Minibinder design against a bacterial VapC family toxin

The starting design is a 94-residue minibinder that sits with its first two helices and their connecting loop against the target, a VapC family toxin from a bacterial type II toxin-antitoxin system. All structures and binding effects here are computed predictions, with no experimental measurement behind them.

Starting design: SSQRLLDELNAIISAVYNRNSISDEEGRRALRELQYIKRKIKELARRGGDLDEFIRVVKEFYNEVAAQPPSEPIDLDRLADFVARLAAALEAAQ

Target, possibly one domain of the toxin: MRVLLDTHTFLWAGLNSPKLSEHARAIFDDPAAQVSVSVVSLWEIAIKLGKGTLNLSEPFEPFVNRVLQELVVDRLPIKMPHLNCLTSLPYHHRDPFDRLLIAQALAEGVPLLSADAELDAYGLQRIW

Computed backbone of the complex, before any changes:
């Protein structure tokens, strides 16, 4: 089963936050699950660190590398099909990070692991 | 020492993650099992448990990995054997 993380889920899993649902925890423990984080989410994290709206006890690159290895998470780059999907995406949200992430999940045909029920408006499969 | 054991285990985990594709289920499974075993070794160390078998198994495979070119993927059959030996050591220690 292939799964794409949203930005909050990546952060909560990497920080071992109690906000991570039981179902989400089970996915990280499933050997058959192929879990990915988008470079879009990594870009969002970098922006928030630079603006001071997110604080981490580790520098950005060591934090990301640690989380990828500990949770066995792969990176999903931005590909042309993701951008094509974005051009046709209905405008239910203003957040450009969420919109591209949704487009990636739809284009890849994979569920998004996200607590945000408002994303259901896009007709993607959302797990939480 | 328990710190050297963990440092060597972390080096093995990092080598597998960076040198093998995690799109492969066998590599992904091994990494997840090693992370679980690492957590259990830490718990055992805190209780003053016997780490001797973990030290021997980890050092042996660490030396094997260190002897390989860093660009070459870890042999998945050898990795599976390493994980199985660690899992057996963990079962015996509990």
């Amino acid at each position: 089963m292939r799964v794409l993380l949203d930005t909050h889920t990546f952060l909560w899993a990497g920080l071992n936050s109690p906000k991570l649902s039981e179902h989400a925890r089970a996915i990280f423990d499933d050997p058959a699950a192929q879990v990915s984080v988008s470079v879009v989410s990594l870009w969002e994290i970098a922006i928030k660190l630079g603006k001071g709206t997110l604080n981490l006890s580790e520098p950005f690159e060591p934090f990301v590398n640690r989380v990828l290895q500990e949770l066995v998470v792969d990176r999903l780059p931005i590909k042309m099909p993701h951008l094509n999907c974005l051009t046709s995406l209905p405008y239910h949200h203003r957040d450009p990070f969420d919109r591209l992430l949704i487009a990636q999940a739809l284009a890849e045909g994979v569920p998004l692991l996200s607590a945000d029920a408002e994303l259901d408006a896009y007709g993607l499969q959302r797990i939480w | 020492s328990s710190q050297r054991l963990l440092d060597e285990l972390n080096a093995i985990i990092s080598a597998v993650y960076n040198r093998n594709s995690i799109s492969d289920e066998e590599g992904r499974r091994a990494l997840r099992e090693l992370q679980y075993i690492k957590r259990k070794i830490k718990e055992l160390a805190r209780r003053g448990g016997d780490l001797d078998e973990f030290i021997r198994v980890v050092k042996e495979f660490y030396n094997e990995v260190a002897a390989q070119p860093p660009s070459e993927p870890i042999d998945l059959d050898r990795l599976a054997d390493f994980v199985a030996r660690l899992a057996a050591a963990l079962e015996a220690a509990q």

Binder Y17, in helix 1, rests against target L68 and Q69 and hydrogen-bonds to the backbone of target V73. In the binder's loop, I22 covers target V72, V73 and D74. Helix 2 supplies R28, R32 and Q35, which all hydrogen-bond to target backbone, along with R29 against target P31 and L31 against target V72. Below, residues belong to the binder unless marked as the target's, and the parent sequence is the best design so far.

Mutant 1. R28N and L31F alter two helix 2 residues that touch target V72, with R28 also bonding to the backbone of target A33. The mutant ranks far worse than the start and cannot be placed reliably on the target. Asparagine may be too short or phenylalanine too bulky, but the two effects cannot be separated.

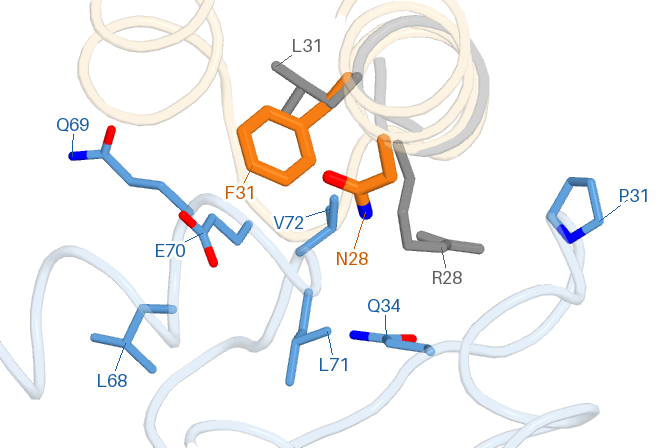
R28N and L31F on the parent's pose near target P31, Q34 and V72, with old side chains gray, new ones orange and target residues blue. Here and below, any dashes link polar atoms that lie close in one sampled model; only those that persist from model to model count as bonds in the text.

Mutant 2. Y17I, I22V and R28S shrink the residues that meet target L68 and Q69, V72 to D74, and A33 and Q34, respectively. The predicted effect is strongly negative. No dependable binding mode emerges, plausibly because both helices and the loop lose reach at once.

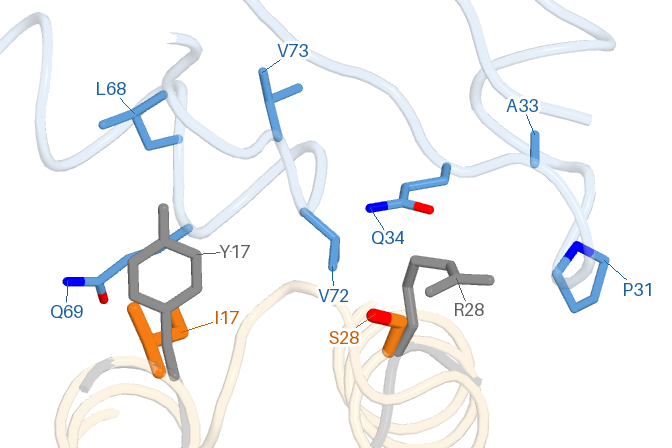
R28S and Y17I on the parent's pose, with target A33, Q34, L68 and V73.

Mutant 3. S14H and S23Q replace serines that graze target Q69 and Q34, respectively, while R28I replaces the arginine bonded to target A33. This ranks far below the parent sequence, and its placement is uncertain. Isoleucine cannot make a side-chain hydrogen bond, which may contribute.

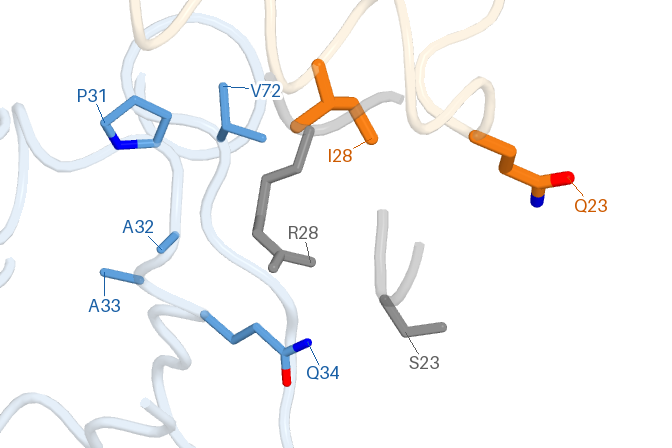
R28I and S23Q beside target P31, A33 and Q34.

Mutant 4. Y17M changes the tyrosine bonded to target V73, and R32N the arginine bonded to the backbone of target D30, A33 and V72. The predicted effect is large and negative, leaving no trustworthy model of the complex. Losing the tyrosine hydroxyl and losing the arginine's length are both plausible causes.

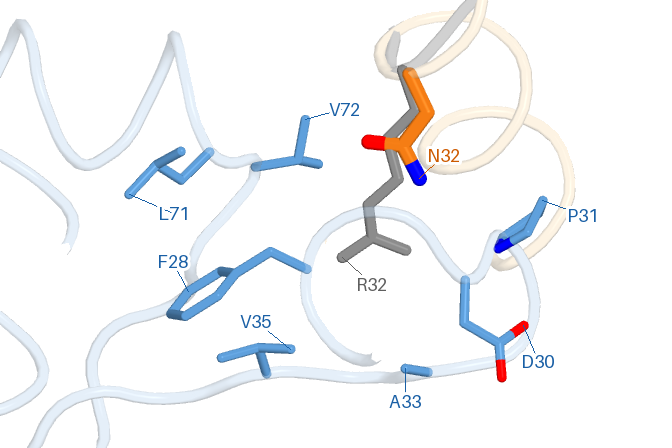
R32N on the parent's pose, near target D30, A33 and V72.

Mutant 5. R32K changes that same backbone-binding arginine, alongside F54L in helix 3 and Q68L in a loop, neither site in lasting contact with the target. The mutant ranks far better and becomes the parent sequence. K32 hydrogen-bonds to the backbone of target F28, D30 and A33, while L54 and L68 stay off the interface. Lysine's compact ammonium group may suit the carbonyls exposed where the target helix ends, though no single change can take the credit.

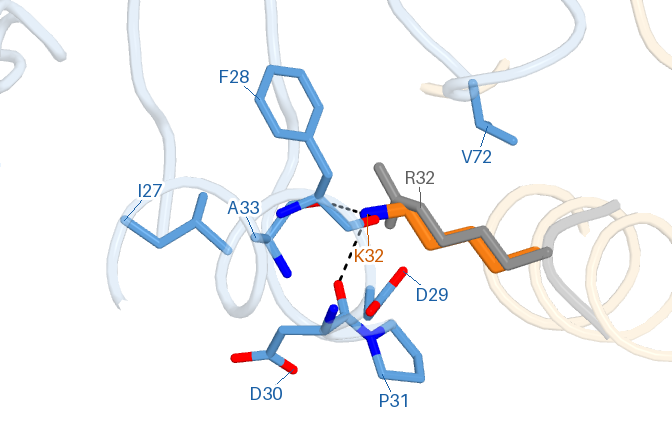
R32K among target F28, D30, A33 and V72.

Mutant 6. I22S changes the loop residue over target V72 to D74, E25A a light contact with target P31 and A32, and Q35L the glutamine bonded to the backbone of target Q69. The result ranks far worse. S22 and A25 disengage, L35 lies against target D29, L71 and V72, and R28 and K32 lose some backbone bonding. New helix 1 contacts, including N18 with target Q69, suggest that the binder shifts to a less favorable position.

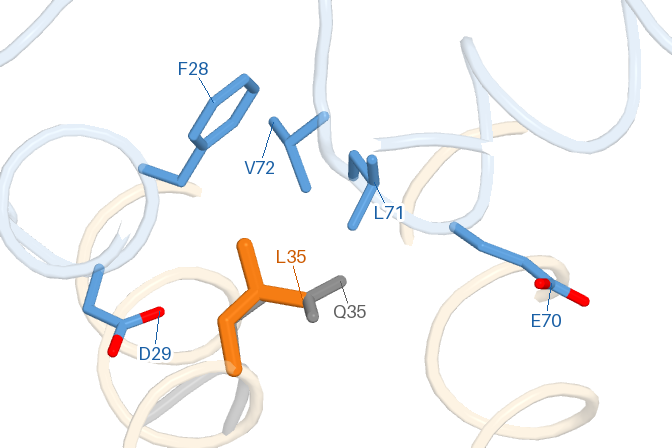
Q35L near target D29, L71 and V72, with the old binder laid onto the new pose.

Mutant 7. S14T and N18L alter helix 1 residues that skim target Q69, and R28Y replaces an arginine now bonded to the backbone of target P31 and A33. The predicted effect is strongly negative, with no reliable docking. A rigid aromatic ring probably cannot reproduce arginine's bonding geometry, though the other changes may also matter.

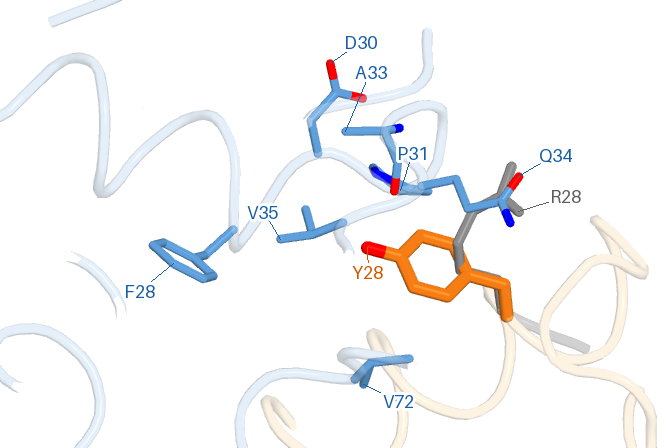
R28Y on the parent's pose, beside target P31, A33 and Q34.

Mutant 8. I22D and S23Y alter the loop facing target V72 to D74 and Q34, while Q35R alters the contact with target Q69 and E70. This mutant ranks far worse, and its position on the target is unresolved. One likely cost is placing a negative charge near the target's hydrophobic valines and acidic D74.

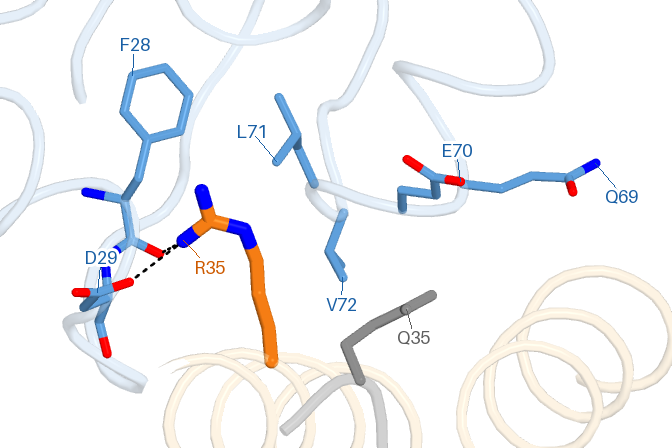
Q35R near target D29, Q69 and E70.

Mutant 9. G27V and K42E change helix 2 positions with no persistent target contact. The predicted effect is positive, and both changes enter the parent sequence. Neither new residue engages the target, but E25 settles against target A32, R28 against target V72, and K32 against target P31. Replacing flexible glycine may steady the helix, or the charge reversal may alter its electrostatics; the contacts do not settle the cause.

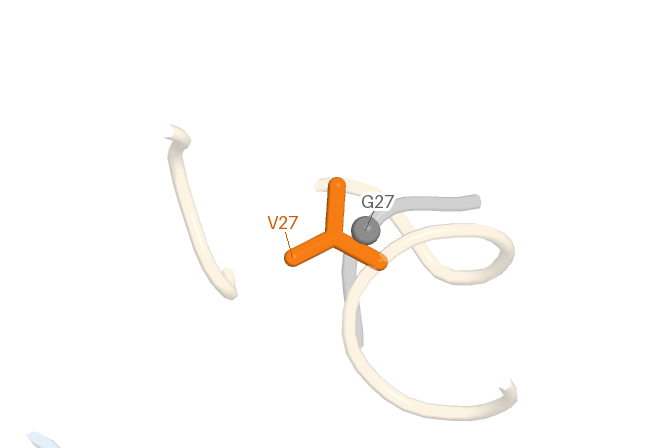
G27V, with no target residue close enough to be drawn.

Mutant 10. K32V replaces the lysine bonded to the backbone of target F28 and D30, and K38S one that brushes target E70. The pair ranks far below the new parent sequence. V32 still touches target P31 and V72 but makes no hydrogen bonds, S38 is out of contact, and R28 lets go of target A33. Hydrophobic contact alone seems insufficient at position 32.

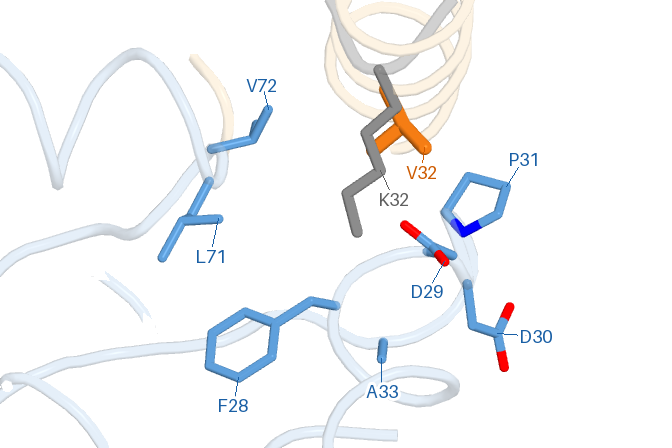
K32V among target F28, D30, P31 and V72.

Mutant 11. R29L, L31Q and K38F change residues that touch target P31, V72 and, faintly, E70, respectively. A strongly negative effect is predicted. L29 and Q31 keep their partners and F38 has none, while E25 loses target A32 and R28 loses target P31 and V72. Polar glutamine may be a poor neighbor for valine, but the retained contacts explain little of the drop.

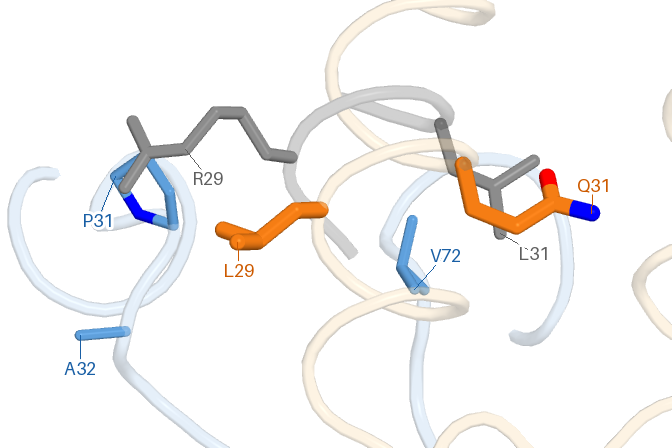
R29L and L31Q beside target P31, A32 and V72.

Mutant 12. R28G removes the side chain bonded to target P31 and A33, and R29K changes its neighbor resting on target P31. The mutant ranks far worse. G28 only grazes target V72, as K29 does target P31, and a new bond from the S23 backbone to target Q34 does not compensate. Glycine probably costs both an anchor and some helix stability.

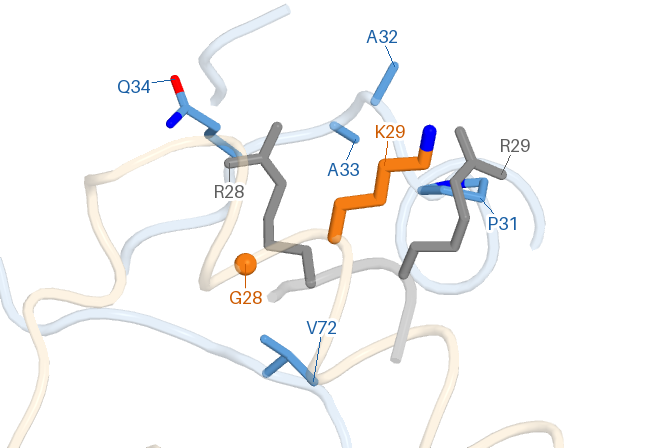
R28G and R29K near target P31, A33, Q34 and V72.

Mutant 13. I22N, E25F and Q35H change the contacts with target V72 to D74, P31 and A32, and Q69 and E70, respectively. The predicted effect is strongly negative. Yet N22 hydrogen-bonds to target D74, F25 keeps the same neighbors, and H35 bonds to the backbone of target Q69 and E70. These bonds may not repay the loop's reduced hydrophobic cover or R28's lost packing against target A33 and V72.

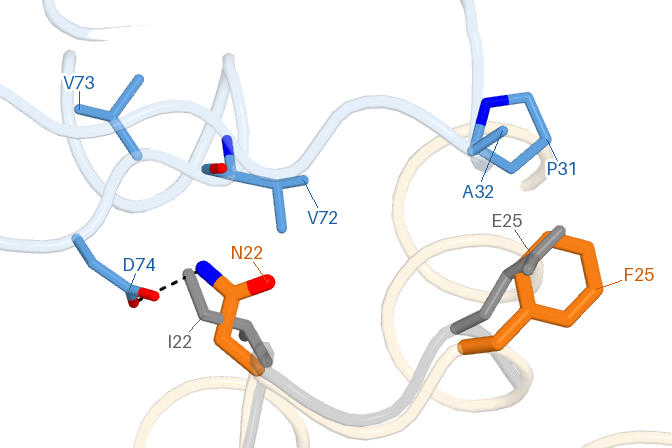
I22N and E25F with target P31, A32, V72, V73 and D74.

Mutant 14. E25D shortens the residue against target P31 and A32, and K32R restores arginine where lysine bonds to target F28 and D30. Together they rank far worse. D25 falls out of contact, R32 resumes its original backbone bonds, and R28 loses target P31 and V72. Both changes preserve charge, so length and shape are the likely issue.

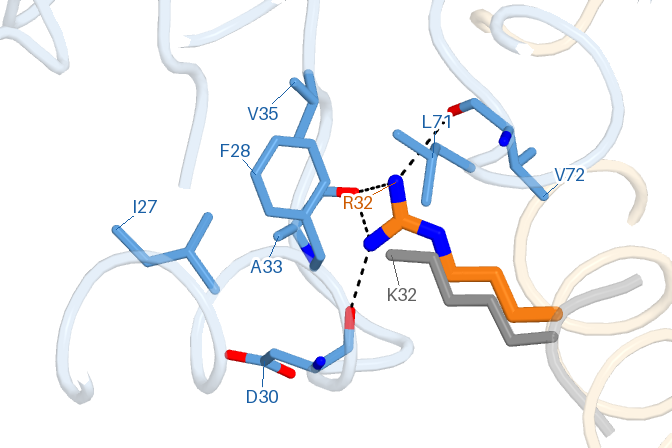
K32R near target F28, D30, A33 and V72.

Mutant 15. K32R again replaces the lysine bonded to target F28 and D30, this time with L54F, a reversion away from the interface. The predicted effect is negative. R32 bonds to the backbone of target F28, D30, P31, A33 and V72, while R28 no longer nestles against target A33. A wider bonding network thus does not guarantee a better rank. The milder drop than in mutant 14 hints that E25D carries its own cost.

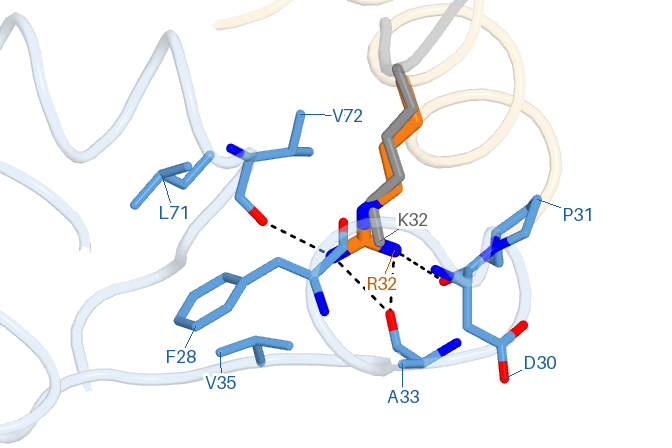
K32R among target F28, D30, P31, A33 and V72.

Mutant 16. K32V and Q35G replace the side chains bonded to the backbone of target F28 and D30, and of target Q69, respectively. This ranks far below the parent sequence. V32 touches target D29 and P31, and G35 has no stable partner. Salt bridges appear from K38 to target E70 and from R39 to target D29, but apparently cannot replace the backbone bonds.

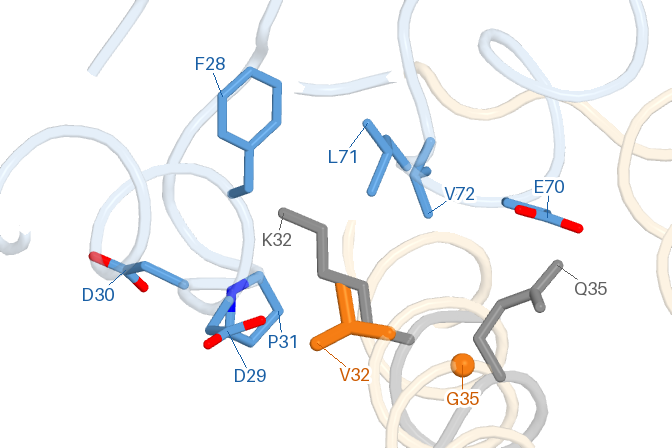
K32V and Q35G near target D29, P31, E70 and V72.

Mutant 17. Y17N shortens the residue spanning target L68, Q69 and V73, and E25D the one against target P31 and A32. The predicted effect is large and negative. N17 only brushes target Q69 and D25 disengages, although I13 now meets target Q69 and R39 pairs with target D29. Both replacements seem too short to reach the old partners properly.

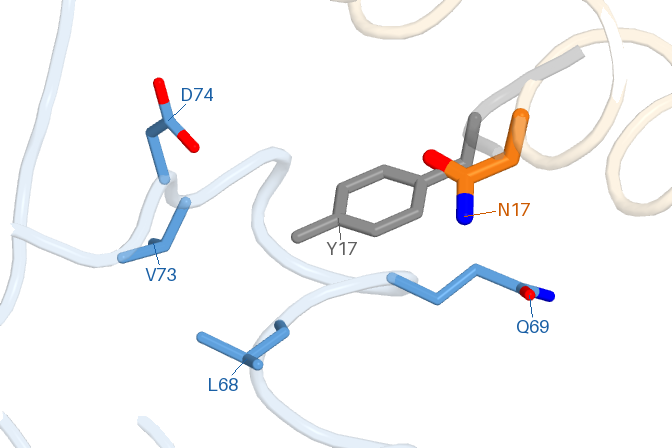
Y17N beside target L68, Q69, V73 and D74.

Mutant 18. Y17Q replaces the tyrosine bonded to target V73, while E25A and R29W change residues lying against target P31. The mutant ranks far worse and yields no credible binding arrangement. Loss of the aromatic ring may contribute, as may the reshaping around the target's proline.

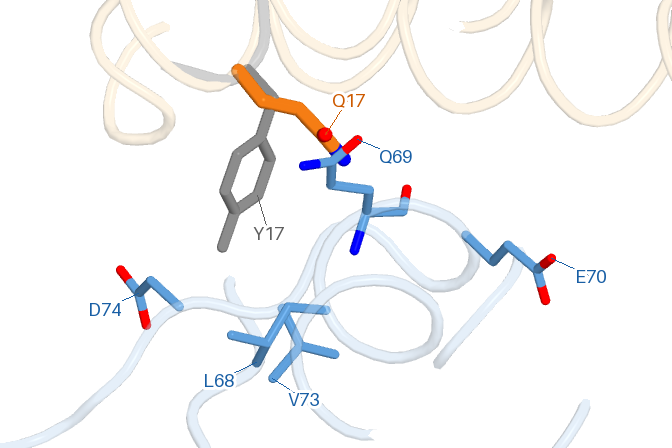
Y17Q on the parent's pose, near target L68, Q69 and V73.

The best design overall is mutant 9, which carries G27V, R32K, K42E, F54L and Q68L. It ranks far better than the start, and its interface is predicted with confidence.

Final design: SSQRLLDELNAIISAVYNRNSISDEEVRRALKELQYIKRKIEELARRGGDLDELIRVVKEFYNEVAALPPSEPIDLDRLADFVARLAAALEAAQ

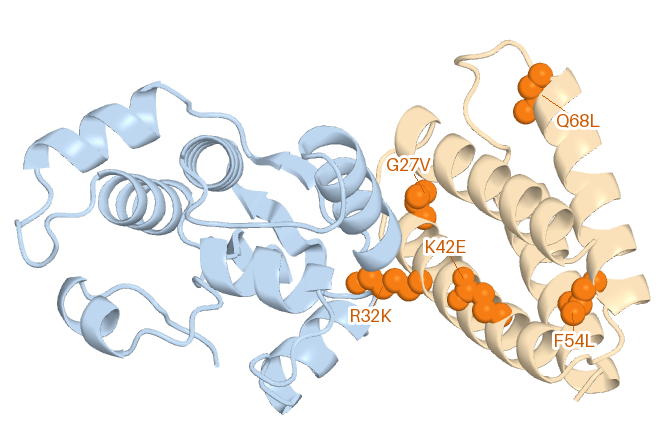
The final complex, with the target pale blue, the binder pale orange and side chains that differ from the start as orange spheres.

The predictions favor a binder that reaches this target's exposed backbone with long hydrogen-bonding side chains: arginine at 28 for target P31 and A33, lysine at 32 for target F28 and D30, glutamine at 35 for target Q69, and tyrosine at 17 for target V73. They also favor hydrophobic I22 and L31 around target V72, with the long side chains of E25 and R29 against target P31. Changes outside the interface may help support this arrangement.

The predictions argue against shortening positions 17, 25, 28 or 32 to small side chains, making 22 or 31 polar, or trading backbone bonds for hydrophobic contacts and peripheral salt bridges. Lysine appears preferable to arginine at 32. Every mutant combines several changes, so each preference for a single position remains an inference.